Mutations at the interface of a nanobody with a DUF3168 protein

The target was a DUF3168 domain-containing protein from Bacillaceae, with the sequence: MINLKDDILNALESNTDLTSNLDIYKGYPAIFPNKAPANQDFNTYIIYQLINNVDIDYADNEALREYIQFQVSVFTKQGSTTLLGDEINSSMKSLGFFRSYIGEMYESDTGYTHISSRWKTKVRKGEK

Its site combined one face of a helix with neighbouring loops and strands. The starting binder was a nanobody of 118 residues: QVQLVESGGGLVRPGGSLRLSCAASGSISSFTFMGWYRQAPGKQRELVARITSGGVANYADSVKGRFTISRDNAKNAVYLQMNSLKPEDTAVYYCNALDLERDGKDYWGQGTQVTVSS

This is the structural model for those sequences.
């Protein structure tokens, strides 16, 4: 099973236009797998999550590719949702993902606007 | 429960090299990040290099191209190869293990002194 979590983290962290708009957590841009640390008062942070990873394109009863889907969510109290969405899009496309969903919701009880986007790719099994 | 012990620090001339080692008393494979921080006199502790459980590294701009972080999960060790050392690299270097799954709980070594001086 191919693990793209590290590649996603690296692509997001390498985007200075994105990271300049994020909080810093212990020296890192606030980009977290699965969930953010509790008891943090972030203004803007990002979560990435594996949604789906399935084998596809079988030959001789062996899968040739994997279909992989991730969700990338940004939470912001006052950041530009257009800027943040555009920079996430740029970073994810650089990895060969294409966006299959994007949605935005304001949470009045916490003050966050969160932008959730879903990203899909196919990769060959056994490739580096 | 994880104890981290740094070694390999010392005195070196500008342009020299050192290799720092961080030995862990328990498994390091479950930590989100392993990393090296440094603190020079009168300065705040700063991140130098970080490596994920899968081996993806990131570096502070001031050390890119000169320092290399690596890990050996079988030996429960993390390394920092420091080349082309400058006087500005003089600091106490600390190994850190970070577990984002446990609310950002981290563990620190006691530090090893690196001094770059003629």
């Amino acid at each position: 099973m191919i693990n793209l979590k590290d590649d996603i983290l690296n692509a997001l962290e390498s985007n200075t236009d994105l990271t300049s708009n994020l909080d810093i957590y212990k020296g890192y841009p606030a980009i977290f797998p699965n969930k953010a640390p509790a008891n943090q008062d972030f203004n803007t942070y990002i979560i990435y999550q594996l949604i789906n990873n399935v084998d596809i394109d079988y030959a001789d009863n062996e899968a040739l590719r994997e279909y992989i889907q991730f969700q990338v969510s940004v939470f912001t109290k006052q950041g530009s949702t257009t800027l943040l969405g555009d920079e996430i899009n740029s970073s994810m496309k650089s990895l060969g993902f294409f966006r299959s969903y994007i949605g935005e919701m304001y949470e009045s009880d916490t003050g966050y606007t969160h932008i959730s986007s879903r990203w899909k790719t196919k990769v060959r099994k056994g490739e580096k | 429960q994880v104890q981290l012990v740094e070694s390999g620090g010392g005195l070196v001339r500008p342009g020299g090299s050192l290799r720092l080692s961080c030995a862990a008393s328990g498994s390091i494979s479950s930590f989100t990040f392993m990393g090296w921080y440094r603190q020079a006199p009168g300065k705040q502790r700063e991140l130098v290099a970080r490596i994920t459980s899968g081996g993806v590294a990131n570096y502070a701009d001031s050390v890119k191209g000169r320092f290399t972080i690596s890990r050996d999960n079988a030996k429960n060790a993390v390394y920092l190869q420091m080349n082309s050392l400058k006087p500005e690299d003089t600091a106490v270097y600390y190994c850190n293990a970070l577990d984002l799954e446990r609310d950002g709980k981290d563990y620190w070594g006691q530090g090893t002194q690196v001094t770059v001086s003629s």

Nothing was measured in a laboratory: all structures and outcomes were computational predictions. Residues are numbered sequentially along each chain, without an antibody numbering scheme.

In the starting model, the binder's CDR2 lay along target helix residues D6, N10 and E13, while F33 in CDR1 rested against target L9 and Y28. CDR3 reached target Y25, K26, Y28 and several residues between F32 and A38. Framework residues Y37 and L47 met the target loop from K26 to Y28. This design served as the first running best.

In round 1, G54L and L100P left the predicted hold on the target much looser. Binder G54 in CDR2 had only grazed target D6, whereas L100 in CDR3 had lain against target Y25, F32 and P33. The variant could not be placed reliably. Proline may have distorted CDR3 and cost it a hydrophobic contact, or leucine may have fitted poorly in CDR2.

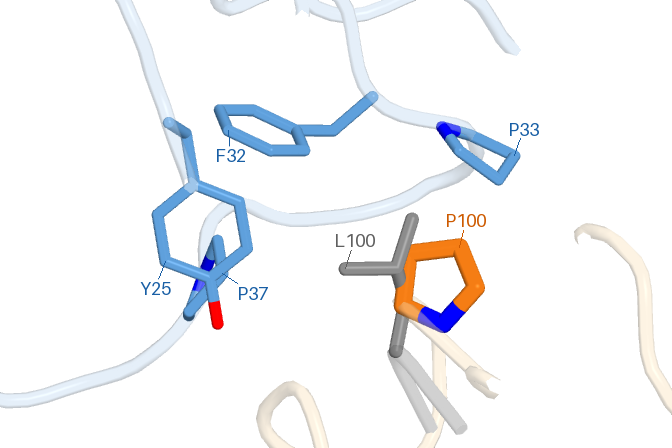
L100P is shown with the old side chain in gray, the new one in orange and target Y25, F32, P33 and P37 in blue. The close-ups each come from a single predicted structure, whose polar contacts are dashed; the discussion ignores those that don't recur across predictions.

Round 2 paired R50K with E101T and gave a far worse predicted binder. R50 in CDR2 had formed a salt bridge with target E13 and leaned on Y28, and E101 in CDR3 had hydrogen-bonded to target N34. No dependable binding mode emerged. Lysine keeps the charge but lacks arginine's flat guanidinium group, which may be needed to serve both partners, although E101T could also have contributed.

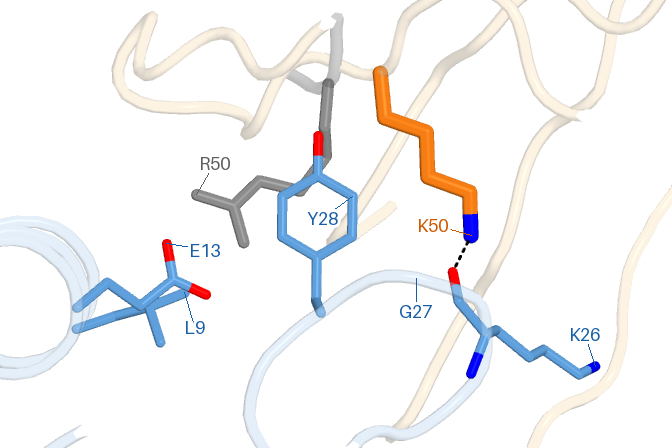
R50K is shown among target L9, E13, K26, G27 and Y28.

In round 3, N58R and L98E greatly improved modelled engagement relative to the running best. In CDR2, the hydrogen bond from N58 to target E13 became a salt bridge from R58. In CDR3, L98 had simply rested on target K26 and Y28, whereas E98 formed a salt bridge with K26, hydrogen-bonded to Y28 and touched Y25. Elsewhere, binder T32 and F33 gained contact with target P33, binder Y37 traded its hydrogen bonds for packing against target K26, and binder L47 lost contact with target Y28. Both mutations placed an opposite charge beside a charged target residue, a plausible source of the gain, but this round did not separate their contributions. Both were carried forward.

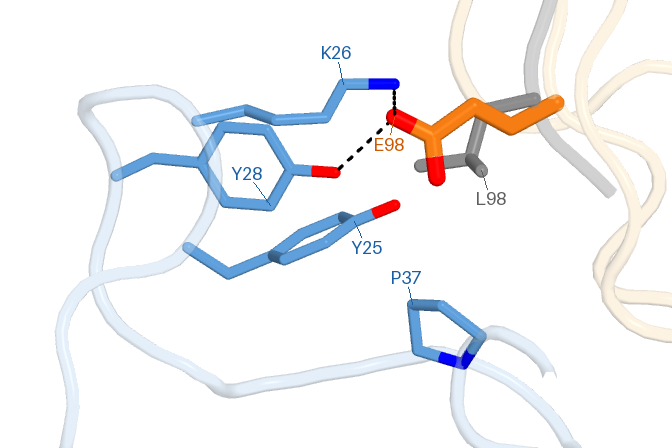
L98E is shown beside target Y25, K26, Y28 and P37.

Predicted affinity following F33A and R58D in round 4 turned out far lower. Binder F33 had spanned target L9, Y28 and P33, a patch that alanine is too small to cover. Aspartate at binder position 58 put a negative charge where arginine had paired with target E13. Either change could explain why the model found no convincing complex.

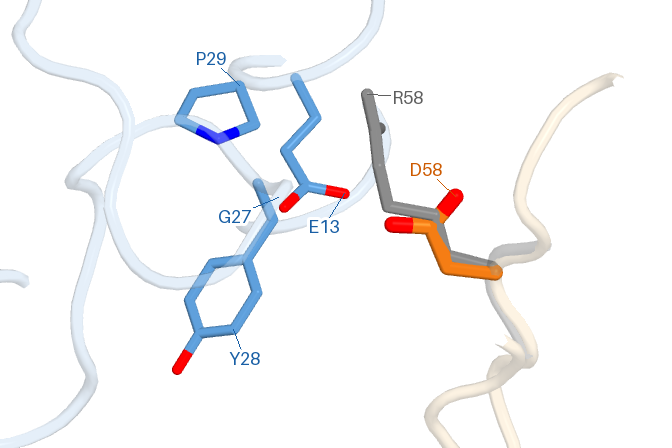
R58D is shown with target E13, G27, Y28 and P29.

The round 5 mutations, R50I and R58N, were expected to weaken binding severely. They removed both binder arginines that had paired with target E13, and the binder's position became uncertain. Since the starting design had formed a defined interface with N58, the loss of R50 probably played a part.

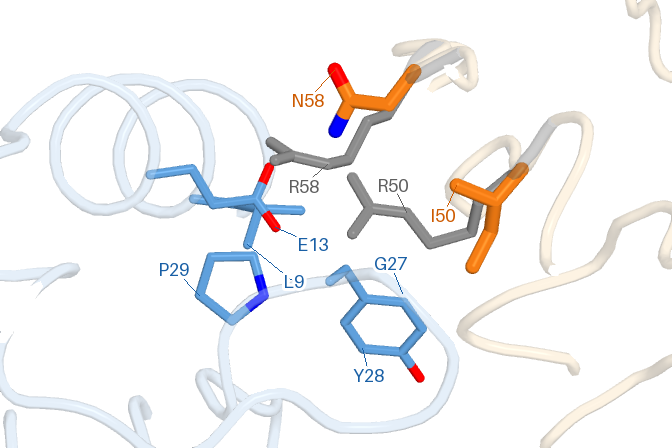
R50I and R58N are shown near target L9, E13, G27, Y28 and P29.

In round 6, G54F with D106S sharply weakened the computed interaction. Binder G54 had been in glancing contact with target N3 and D6, and D106 in CDR3 had formed a salt bridge with target K26. No trustworthy structure showed the new contacts. A bulky ring in place of glycine and the loss of a charge pair were both plausible causes.

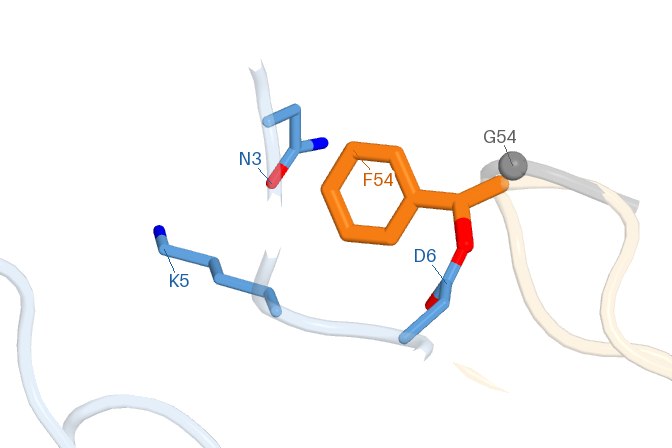
G54F is shown next to target N3, K5 and D6.

In round 7, D106K alone left the modelled grip much looser, with no settled placement on the target. The mutation replaced an acidic partner of target K26 with a like charge. The result suggested that binder E98, which also paired with that lysine, could not make up for a charge reversal nearby.

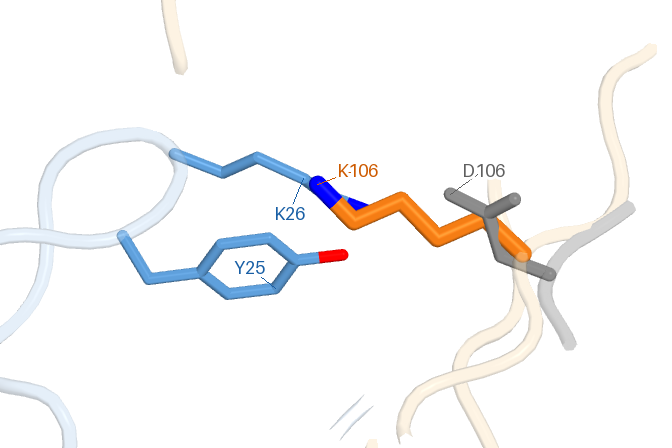
D106K is shown with target Y25 and K26.

Round 8 combined L100T and R102K in CDR3 and produced a much poorer predicted binder. L100 had contacted target F32, P33 and P37, but the smaller, more polar threonine reached only P33. Binder residue 102 kept its backbone hydrogen bond to target K35, and binder G54 gained one to target D6. Reduced hydrophobic packing at position 100 was therefore the likelier cause, though it was not isolated.

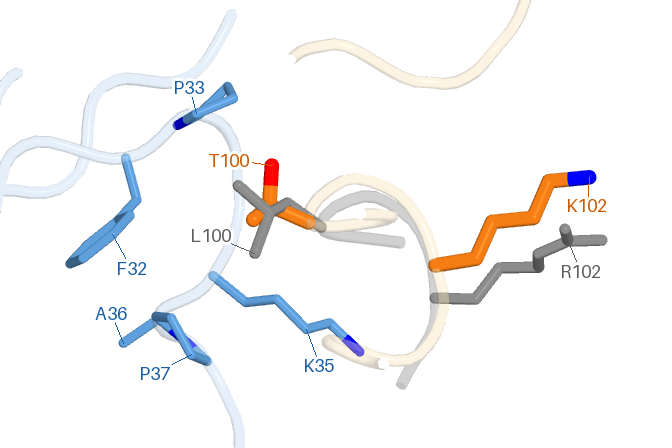
L100T and R102K are shown against target F32, P33, K35, A36 and P37.

With R58Y in round 9, computed engagement was comparable to the running best. Tyrosine gave up the salt bridge to target E13 and instead lay against E13, Y28 and P29. Other contacts shifted: binder L47 regained target Y28, for example, while binder N96 lost a hydrogen bond to target K26. Aromatic packing apparently compensated for the charge pair. The running best kept R58.

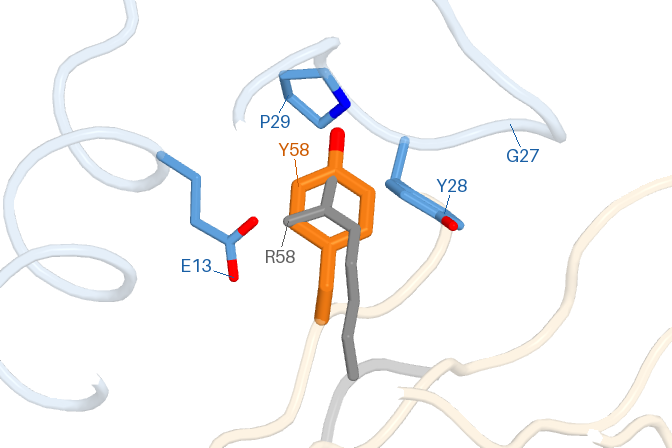
R58Y is shown beside target E13, G27, Y28 and P29.

In round 10, affinity after G54D was predicted to be far lower, and the complex was poorly defined. Binder G54 had made little contact with target N3 and D6, so lost packing did not explain the result. Aspartate may have been repelled by target D6, or the CDR2 turn may require glycine's small size and backbone freedom. The second reading would also fit the earlier leucine and phenylalanine variants.

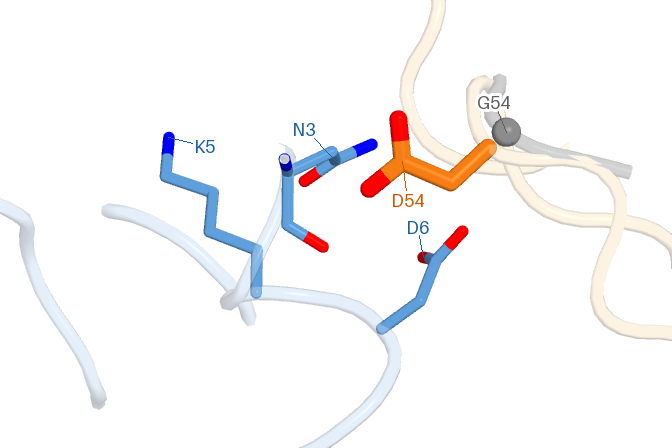
G54D is shown near target N3, K5 and D6.

In round 11, R58Y together with the reversion E98L was expected to leave binding about as it was. Y58 again lay against target E13, Y28 and P29, while L98 touched target K26 without the glutamate's polar bonds. This variant differed from the start only by tyrosine at position 58, yet it matched the running best. That suggested position 58 mattered greatly and that E98 was dispensable, at least alongside Y58. Neither mutation was kept.

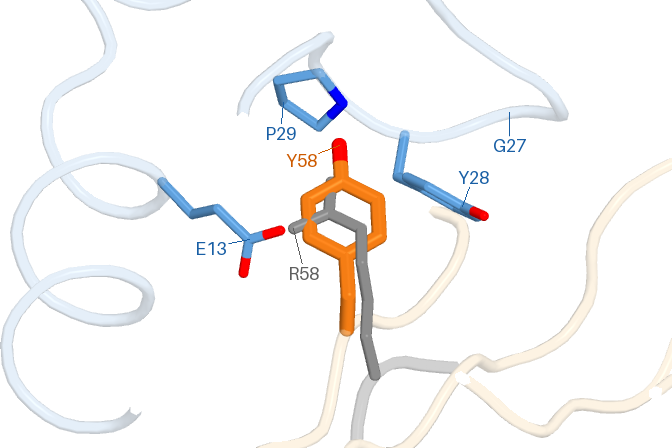
R58Y is shown with target E13, G27, Y28 and P29 around it.

In round 12, F33H greatly weakened the predicted interaction. Histidine retained contact with target Y28 but lost L9 and P33. Despite some new contacts elsewhere, binder T32 also left target P33, and the salt bridge from binder R58 to target E13 disappeared. A smaller, polar ring seemed a poor match for this hydrophobic patch, and phenylalanine may also have helped to seat the neighbouring loops.

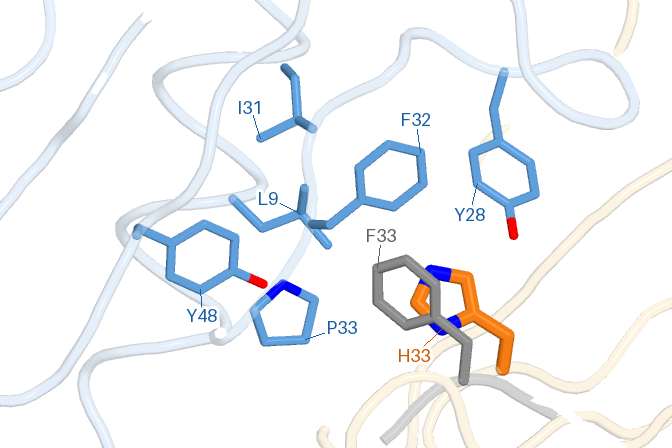
F33H is shown among target L9, Y28, I31, F32, P33 and Y48.

In round 13, E101D left the computed hold essentially unchanged. In the running best, binder E101 formed a salt bridge with target K5 and a hydrogen bond to N34. The shorter aspartate kept only the hydrogen bond, implying that the salt bridge contributed little. The mutation was not adopted.

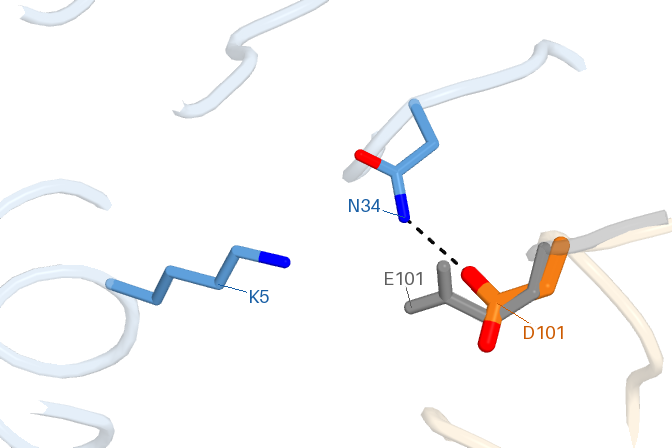
E101D is shown with target K5 and N34.

Round 14 joined F33H with E98L and yielded a far worse binder in the prediction, with no reliable orientation. It removed both the phenyl ring that covered target L9, Y28 and P33 and the carboxylate that bonded to target K26 and Y28. Given round 12, histidine could have accounted for the decline by itself.

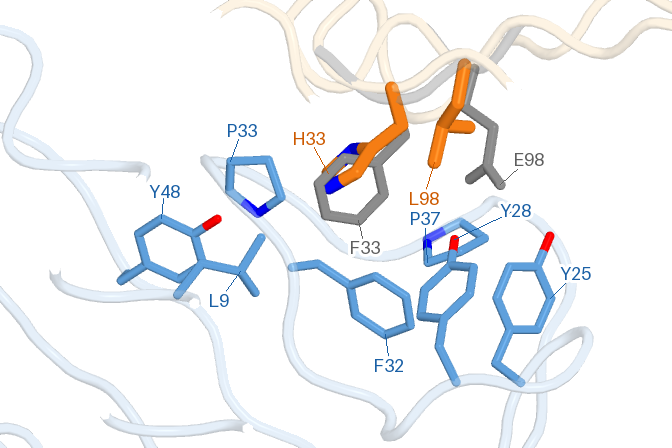
F33H and E98L are shown with target residues including L9, Y25, Y28 and P33.

In round 15, T32N in CDR1 improved predicted engagement relative to the running best. Asparagine rested against target P33 just as threonine had, so the contacts did not explain the gain. Replacing a beta-branched residue may have eased the loop conformation next to binder F33. T32N was carried forward with N58R and L98E.

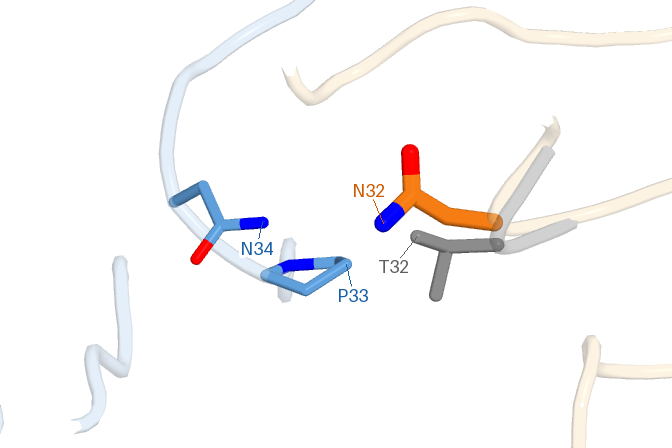
T32N is shown beside target P33 and N34.

Modelled affinity following F33H and R58Y in round 16 came out much lower, and the binder could not be positioned with confidence. F33 had covered target L9, Y28 and P33, while R58 had paired with target E13 and touched Y28. Tyrosine alone had been tolerated earlier and histidine had not, which again pointed to position 33.

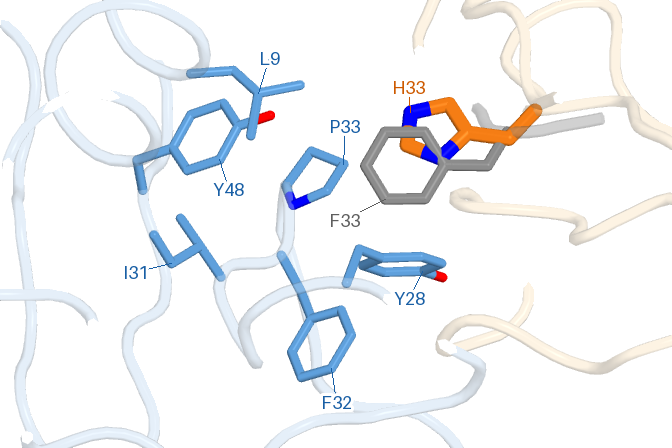
F33H is shown against target L9, Y28, I31, F32, P33 and Y48.

In round 17, V56L and E101Y were expected to improve binding. V56 in CDR2 had touched only target D6, whereas the longer leucine reached D6, L9 and N10 along the helix. Y101 gave up the glutamate's bonds to target K5 and N34 and merely brushed N34 and K35, while binder L100 gained a hydrogen bond between its backbone and that of target K35. Fuller coverage of the helix, a small adjustment of CDR3 or both could have been responsible. Both mutations were kept.

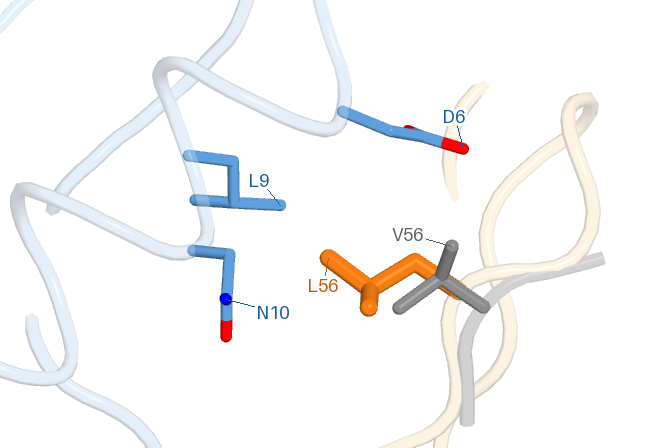
V56L is shown with target D6, L9 and N10.

The best design overall carried T32N, V56L, N58R, L98E and E101Y. Its interface was modelled with confidence, and it was predicted to bind far better than the start. Its sequence was: QVQLVESGGGLVRPGGSLRLSCAASGSISSFNFMGWYRQAPGKQRELVARITSGGLARYADSVKGRFTISRDNAKNAVYLQMNSLKPEDTAVYYCNAEDLYRDGKDYWGQGTQVTVSS

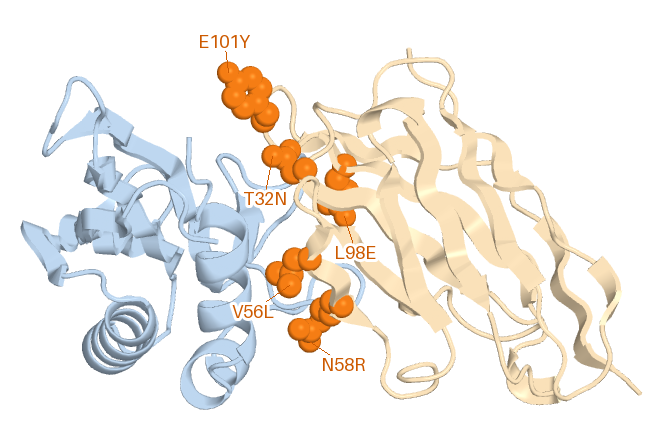
The final complex is shown with the target in pale blue, the binder in pale orange and the side chains that differ from the start as orange spheres.

Taken together, the predictions favored a binder that combined hydrophobic packing with charges complementary to target E13 and K26. The packing came from phenylalanine at binder position 33, against target L9, Y28 and P33, and leucine at 100, against target F32, P33 and P37. Target E13 was best served by arginine at binder position 50, with either arginine or tyrosine at 58. Target K26 was met by aspartate at binder position 106 and glutamate at 98, although leucine at 98 sufficed alongside Y58. The predictions also favored asparagine at binder position 32 and, as a pair, leucine at 56 with tyrosine at 101, where an acidic side chain appeared unnecessary.

The clearest changes to avoid, each predicted to be harmful alone, were histidine at binder position 33, aspartate at 54 and lysine at 106. Paired mutations argued less directly against alanine at 33, bulky replacements for G54, any loss of R50, aspartate at 58, threonine or proline at 100, and serine at 106.